The target is dynein light chain from Hepatospora eriocheir, or possibly one domain of it. The site combines a lysine-rich strand near the N-terminus with the neighbouring helix and loops, and the binder is an 80-residue miniprotein. All structures and binding outcomes here come from computation, not measurement.

Target sequence: MGEVKKIKFKSKNVKKILLDFVLEIFANFKEESLPERVNIIKDKLDEKFDGGWNVWCGKHITGVCTYITRTFIEFEHDEVFYTIYQTYTPK

Starting binder: LRVIIDRSDYEDSPLLRSAIEEVVEDVESEDDPDVLYQAGLYEVRDLDDPGNRYDLLVLYDKEEDILYIRVRKVSASDLQ

The two are predicted to dock like this:
Amino acid sequence: MGEVKKIKFKSKNVKKILLDFVLEIFANFKEESLPERVNIIKDKLDEKFDGGWNVWCGKHITGVCTYITRTFIEFEHDEVFYTIYQTYTPK
Amino acid sequence: LRVIIDRSDYEDSPLLRSAIEEVVEDVESEDDPDVLYQAGLYEVRDLDDPGNRYDLLVLYDKEEDILYIRVRKVSASDLQ
Repeated sequence: MGEVKKIKFKSKNVKKILLDFVLEIFANFKEESLPERVNIIKDKLDEKFDGGWNVWCGKHITGVCTYITRTFIEFEHDEVFYTIYQTYTPK
Repeated sequence: LRVIIDRSDYEDSPLLRSAIEEVVEDVESEDDPDVLYQAGLYEVRDLDDPGNRYDLLVLYDKEEDILYIRVRKVSASDLQ
């Protein structure tokens, strides 16, 4: 008997390479603790795509933020919501 | 719809076939015209063998009409 649990990222205004990269990082590190997951996602994004990344997670998050166009990603896993976006690109 | 499956960890099993069919159904059921990409992680568990787990890393590109599925068997080190 099999069970499938899904995480879906629907892109309305996000770069394809960001979605794919975030998916890859999350898949590799989803067994770590929540603080470690968000730290790893941010560190990898800062390394790959210039700094300025923000990563939040929690069961109850409400907020408003300004972000660089096409960098805003949201998803849910095991009732934990993740919000990822870039606020600046260092020169 | 073209489906491309990365076979590095793929095994022909009813468990994986069922999971892949679910991915295709999910992609084909999306009707929001503003969704250009669908990305997902499908965590597949064999309830009769907990050590037999797979992750399907899924990316659908609407412009290409190609569904990419990367199958990864979850290693024992990841299960600690």

In the starting model, the binder's second strand pairs backbone to backbone with the target's N-terminal strand, while its third and fourth strands face the target helix. Every swap is in the binder, and each design is compared with its parent, the best design up to that point.

Consider Glu43 to Lys, which tends to worsen predicted binding. The glutamate, on the second strand, lies against target Lys30, forms a salt bridge with it and hydrogen-bonds to target His77. Lysine keeps only the backbone bond to target Lys5. Losing those side-chain contacts probably explains the drop, and a positive charge among target lysines is unlikely to help.

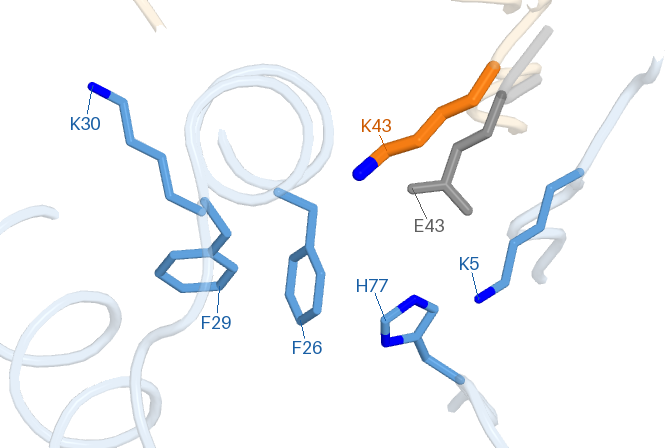
Glu43 to Lys near target Lys5, Lys30 and His77, with the old side chain gray, the new one orange and target residues blue. In every panel, a dashed line is a polar contact in that particular model; the text counts only contacts that most of the models share.

With Glu22 to Arg, the binder is predicted to hold the target about as tightly. This first-helix residue gives up its salt bridge to target Lys6, but arginine still touches target Val4 and hydrogen-bonds to its backbone. Binder Glu30 also picks up target Lys8, so the changes may cancel.

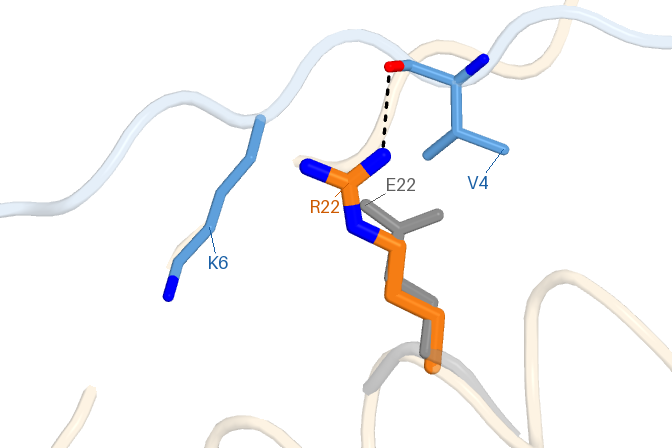
Glu22 to Arg beside target Val4 and Lys6.

Arg72 to Leu: computed binding falls below the parent's. From the fourth strand, arginine reaches the target helix, pairing with Glu24 and hydrogen-bonding to Asn28. Leucine only grazes target Asn28. This acidic patch seems to suit a long, positive side chain better than a hydrophobic one.

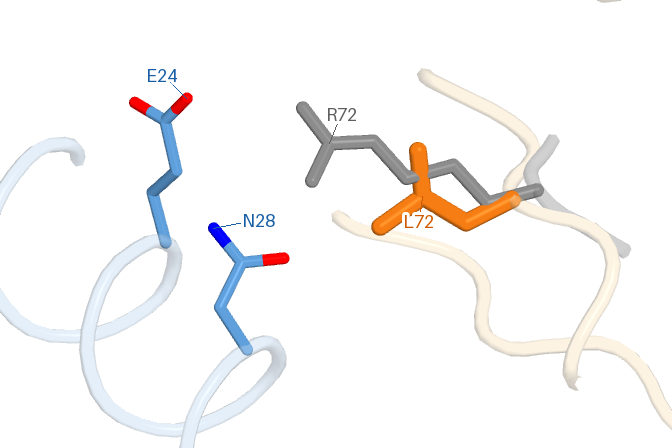
Arg72 to Leu beside target Glu24 and Asn28.

For the design combining Tyr37 to Asp, Leu41 to Ala and Leu59 to Met, the modelled interface binds far worse. In the parent, Tyr37 rests on target Lys16, Leu59 on target Lys16 and Asp20, and Leu41 sits among target Ile7, Phe26, Ala27 and Lys30. The variant cannot be placed reliably on the target. Shrinking Leu41 could leave a hydrophobic cavity, but no single swap can be blamed.

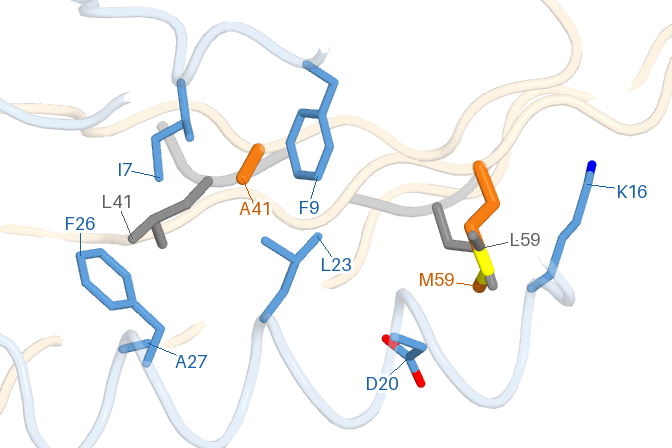
Leu41 to Ala and Leu59 to Met, with target Ile7, Lys16, Asp20, Phe26 and Ala27.

The Gly40 to Tyr design looks like a better binder than the parent in the predictions. Glycine, midway along the pairing strand, makes only glancing contact. Tyrosine lies against target Lys6 and Lys8, whose long aliphatic stems suit an aromatic ring, and it should also favor strand geometry more than glycine does. Binder Glu30 takes over from Glu22 in pairing with target Lys6, and contacts with target Lys12 fade. This design becomes the parent.

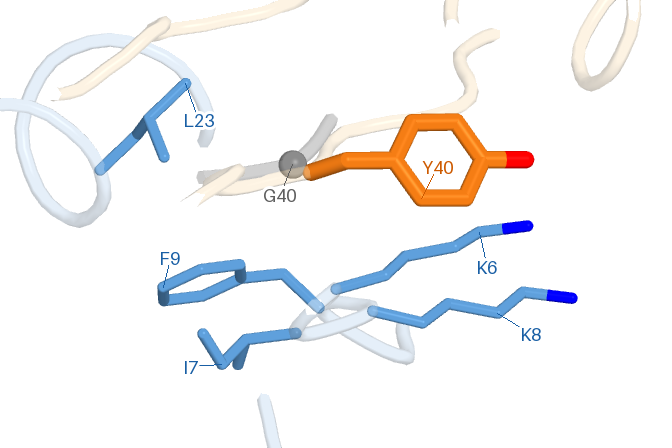
Gly40 to Tyr beside target Lys6, Ile7, Lys8 and Phe9.

Against the new parent, Asp32 to Asn with Leu41 to Tyr and Asp61 to Tyr loses heavily on predicted affinity. No trustworthy bound arrangement emerges. Asp32 has no consistent contact to lose, but Asp61 pairs with target Lys16, and tyrosine may be too bulky and polar for the pocket Leu41 fills. Their shares of the loss cannot be separated.

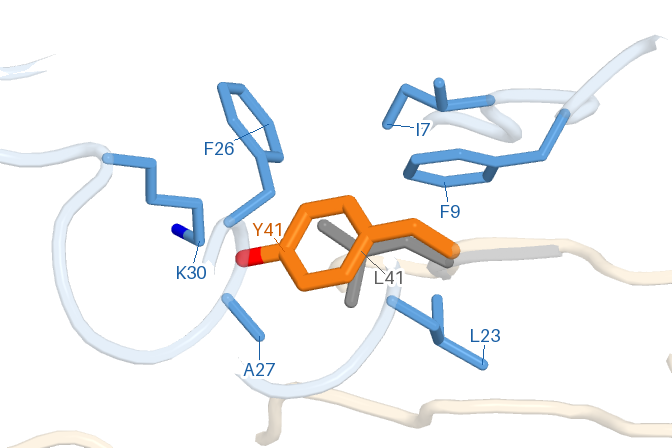
Leu41 to Tyr, laid onto the earlier design's pose, among target Ile7, Phe9, Leu23, Phe26, Ala27 and Lys30.

Consider Glu30 to Asp, which tends to leave predicted binding alone. This loop residue moves its salt bridge from target Lys6 to target Lys8. With both lysines nearby, either acid apparently finds a partner. The parent keeps Glu30.

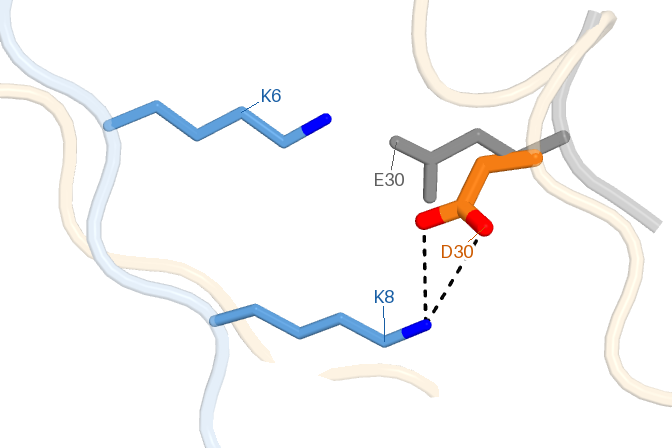
Glu30 to Asp near target Lys6 and Lys8.

With Glu43 to Ala, the binder is expected to hold the target less tightly. The backbone bond to target Lys5 survives, but contacts with target Ile7, Lys30 and His77 disappear. Alanine adds no positive charge, so the missing side-chain contacts seem costly in themselves.

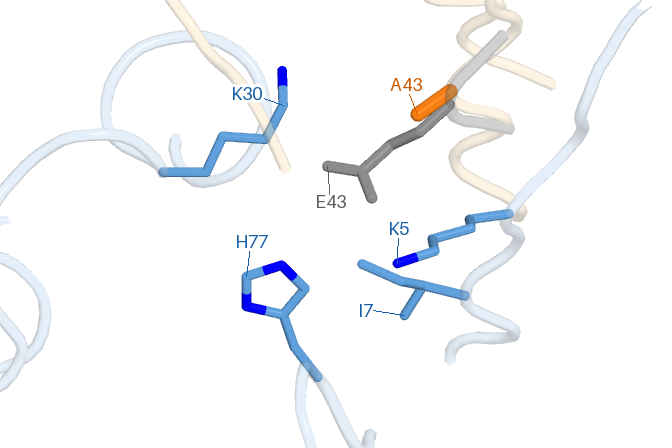
Glu43 to Ala near target Lys5, Ile7, Lys30 and His77.

Asp78 to Ser: computed binding holds steady. Neither side chain at this binder loop position makes lasting contact with the target, which fits the lack of effect.

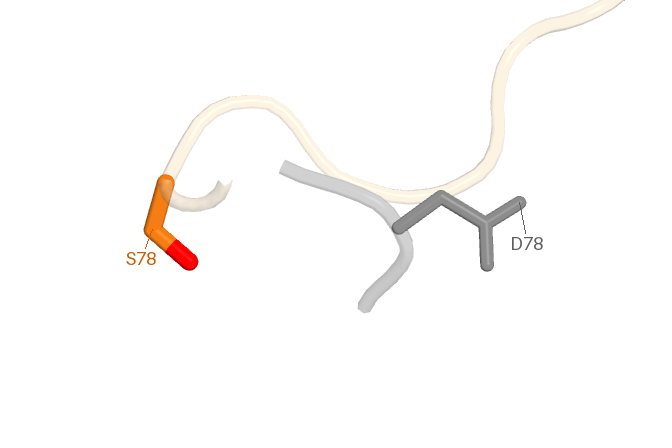
Asp78 to Ser, with the old binder laid onto the new pose and no target residue close enough to draw.

For Glu30 to Phe, Asp34 to Ala and Tyr42 to Ala together, the modelled interface binds much worse. Phe30 cannot keep the salt bridge to target Lys6, and position 34 is marginal before and after. Tyr42 covers target Val4 and Lys6, which alanine hardly reaches. Uncovering the target strand is a plausible cause, though these swaps are not tested singly.

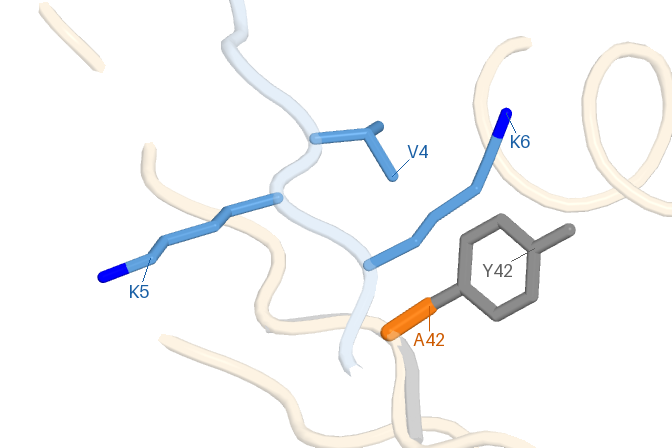
Tyr42 to Ala beside target Val4, Lys5 and Lys6.

The design with Tyr37 to Phe, Glu43 to Trp and Asp46 to Glu looks like a far worse binder in the predictions. Phe37 keeps its contact with target Lys16, and position 46 stays peripheral. Trp43 touches target Lys5, Ile7 and His77, but neither it nor binder Leu41 now lies against target Lys30. The bulky ring may be displacing that lysine, although the other swaps could contribute.

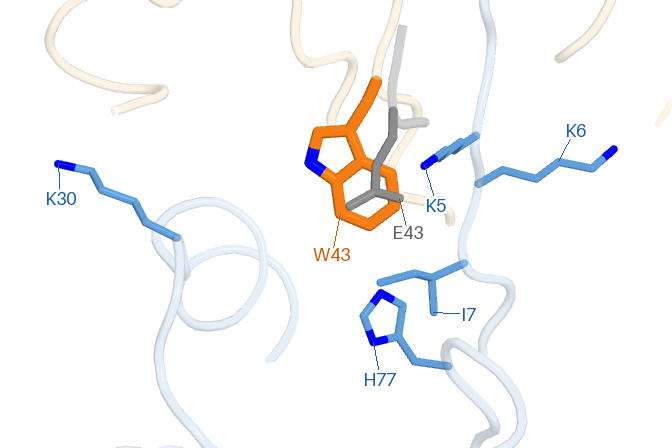
Glu43 to Trp among target Lys5, Ile7, Lys30 and His77.

Against the parent, Glu43 to Met roughly ties on predicted affinity. Methionine forgoes the salt bridge and the hydrogen bond to target His77, yet lies along target Lys5, Ile7 and Lys30. A negative charge therefore seems dispensable here. Glutamate and methionine both rest against target Lys30, whereas lysine, alanine and tryptophan do not. Glu43 stays.

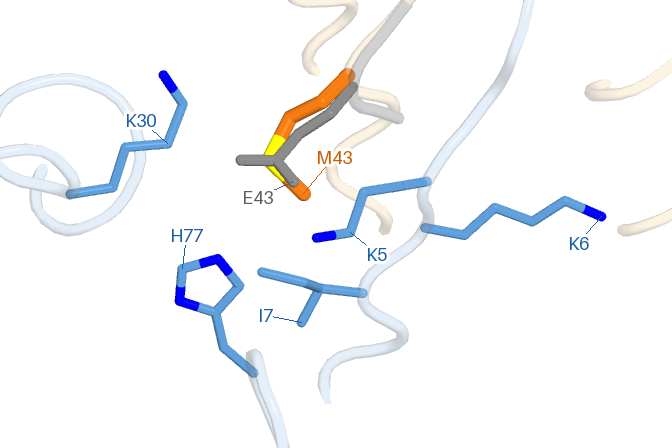
Glu43 to Met among target Lys5, Ile7, Lys30 and His77.

Consider Asp6 to Glu, Val35 to Glu and Arg53 to His, which together tend to improve predicted binding. Positions 6 and 53 have no stable target contact before or after. Val35, in the loop before the pairing strand, only brushes target Ser11, whereas glutamate hydrogen-bonds to that serine and to the backbone of target Asn13. Binder Tyr37 also gains contact with target Lys15. A carboxylate suits this polar loop, but the gain belongs to the set, and all three swaps enter the parent.

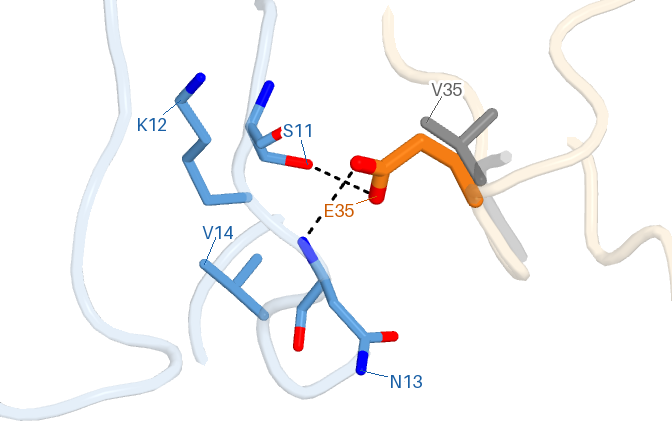
Val35 to Glu beside target Ser11, Lys12, Asn13 and Val14.

With Leu57 to Ile, the binder appears in the model to bind about as tightly. This third-strand residue still meets Leu23 and Ala27 on the target helix, though it loses target Glu24. Either branched hydrophobic side chain seems adequate, and the parent keeps leucine.

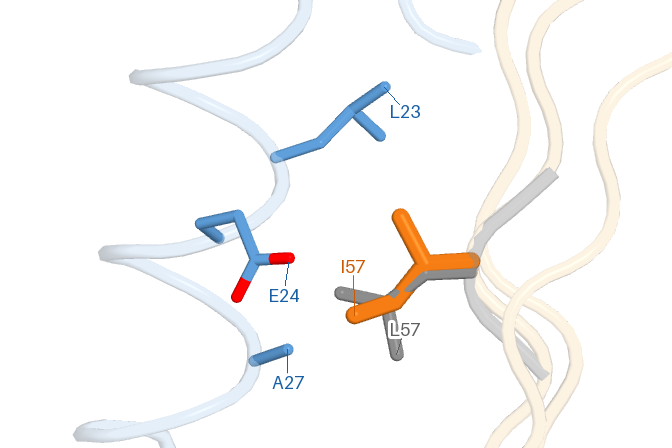
Leu57 to Ile against target Leu23, Glu24 and Ala27.

Asp55 to Arg: computed binding deteriorates sharply. The third-strand aspartate forms a salt bridge with target Lys30. Arginine instead touches target Ala27 and hydrogen-bonds to the backbone of target Ala27 and Phe29, while binder Leu41 loses its contact with target Lys30. The new bonds apparently cannot make up for reversing the charge beside that lysine.

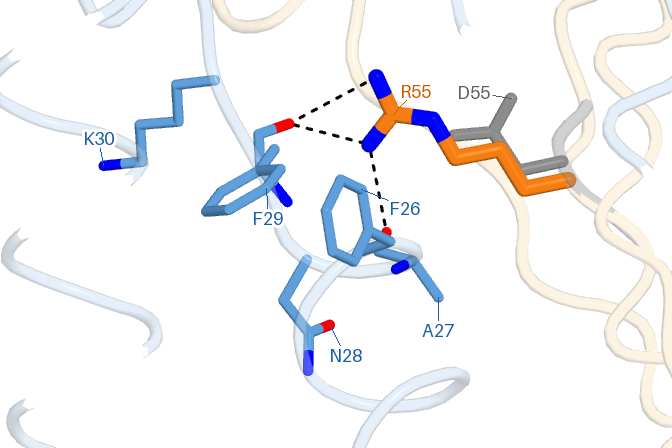
Asp55 to Arg near target Ala27, Phe29 and Lys30.

For Tyr40 to Gly, Leu47 to Arg and Leu57 to Ile combined, the modelled interface binds far worse. Glycine gives up the ring's contacts with target Lys6 and Lys8. Arg47 keeps the backbone bond to target Met1 but no longer nestles against it, and Ile57 retains its helix contacts. Since Ile57 alone is neutral and Tyr40 is an earlier gain, the return to glycine probably matters, with Arg47 perhaps adding to the loss.

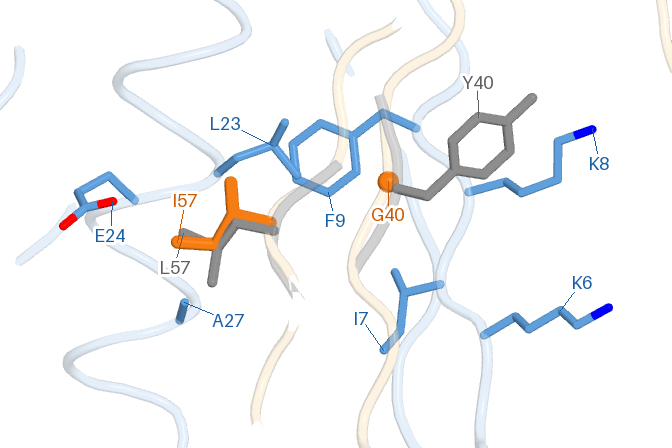
Tyr40 to Gly and Leu57 to Ile, with target Lys6, Lys8, Leu23, Glu24 and Ala27.

The Ser18 to Ala design looks neither better nor worse than the parent in predicted binding. The position is on the first helix, and neither residue engages the target consistently.

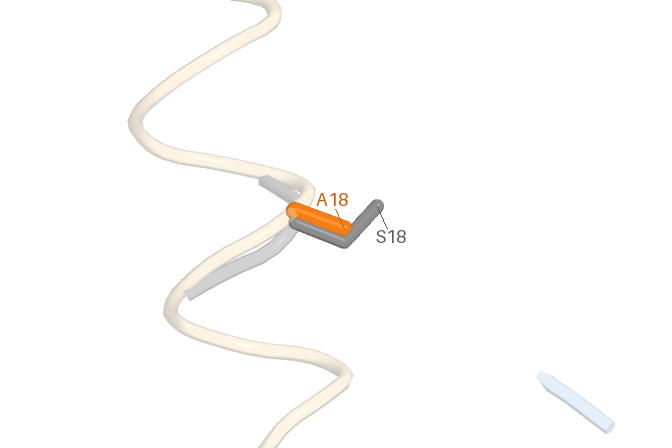
Ser18 to Ala, with no target residue close enough to draw.

Against the parent, Ser18 to Ala with Glu22 to Phe and Arg45 to Lys about ties on predicted affinity. Ala18 now touches target Met1, and Phe22 covers target Met1 and Val4. Lys45 keeps the backbone bond to target Glu3 without arginine's close approach to target Lys30. However, binder Leu47 loses its backbone bond to target Met1, and binder Tyr42 leaves target Val4, so gains and losses may balance.

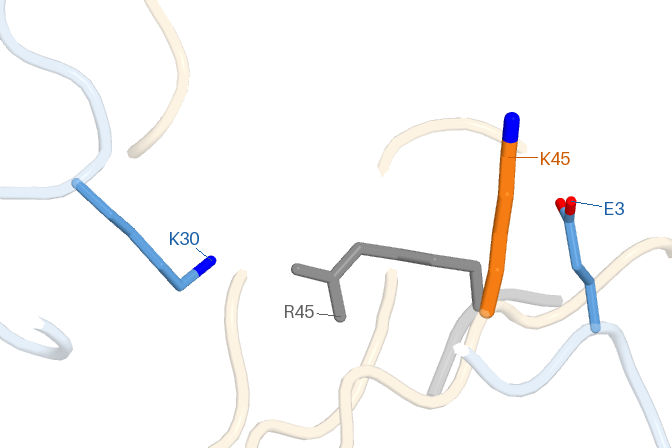
Arg45 to Lys near target Glu3 and Lys30.

Consider Glu22 to Phe alone, which tends to leave predicted binding unchanged. The ring meets target Val4 more fully than glutamate does, but binder Leu47 again loses its backbone bond to target Met1. With arginine also neutral earlier, position 22 looks permissive.

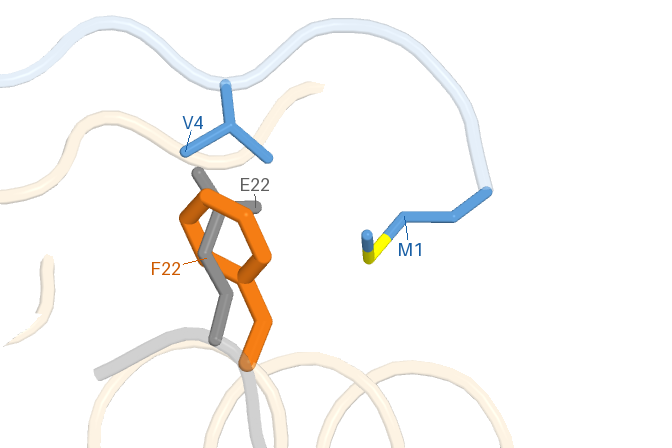
Glu22 to Phe near target Met1 and Val4.

The best design overall carries Asp6 to Glu, Val35 to Glu, Gly40 to Tyr and Arg53 to His. It is predicted to bind far better than the starting design, with a confidently modelled interface.

Final binder: LRVIIERSDYEDSPLLRSAIEEVVEDVESEDDPDELYQAYLYEVRDLDDPGNHYDLLVLYDKEEDILYIRVRKVSASDLQ

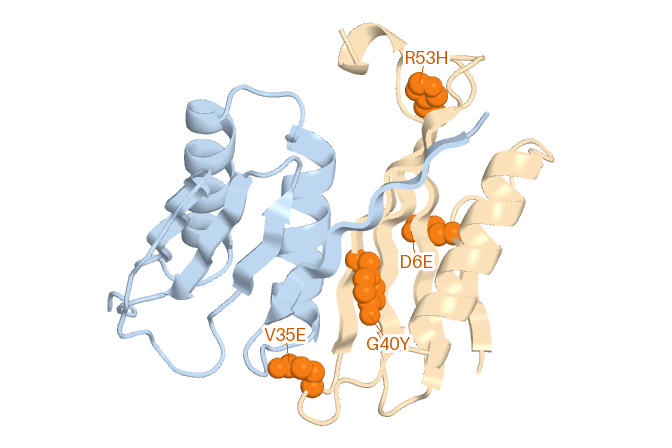
The whole final complex, with the target pale blue, the binder pale orange and side chains that differ from the start as orange spheres.

The predictions favor a binder that pairs with the target's N-terminal strand through the backbone of positions 39, 41, 43, 45 and 47. Along that strand, they favor tyrosine at 40 over target Lys6 and Lys8, and glutamate or methionine at 43 against target Lys30. Leu41 in the hydrophobic pocket and Tyr42 over target Val4 and Lys6 are worth keeping, and Glu35 suits the target's Ser11 loop, though evidence for these comes from combined swaps. Facing the target helix, the models favor an acid at 55 for Lys30, leucine or isoleucine at 57 for Leu23 and Ala27, and arginine at 72 for Glu24. Positions 18, 22 and 78 tolerate the changes tried. The predictions argue against positive charge at 43 or 55, alanine at 43, leucine at 72, glycine at 40 and, less certainly, large size changes at 41 or 42 and tryptophan at 43.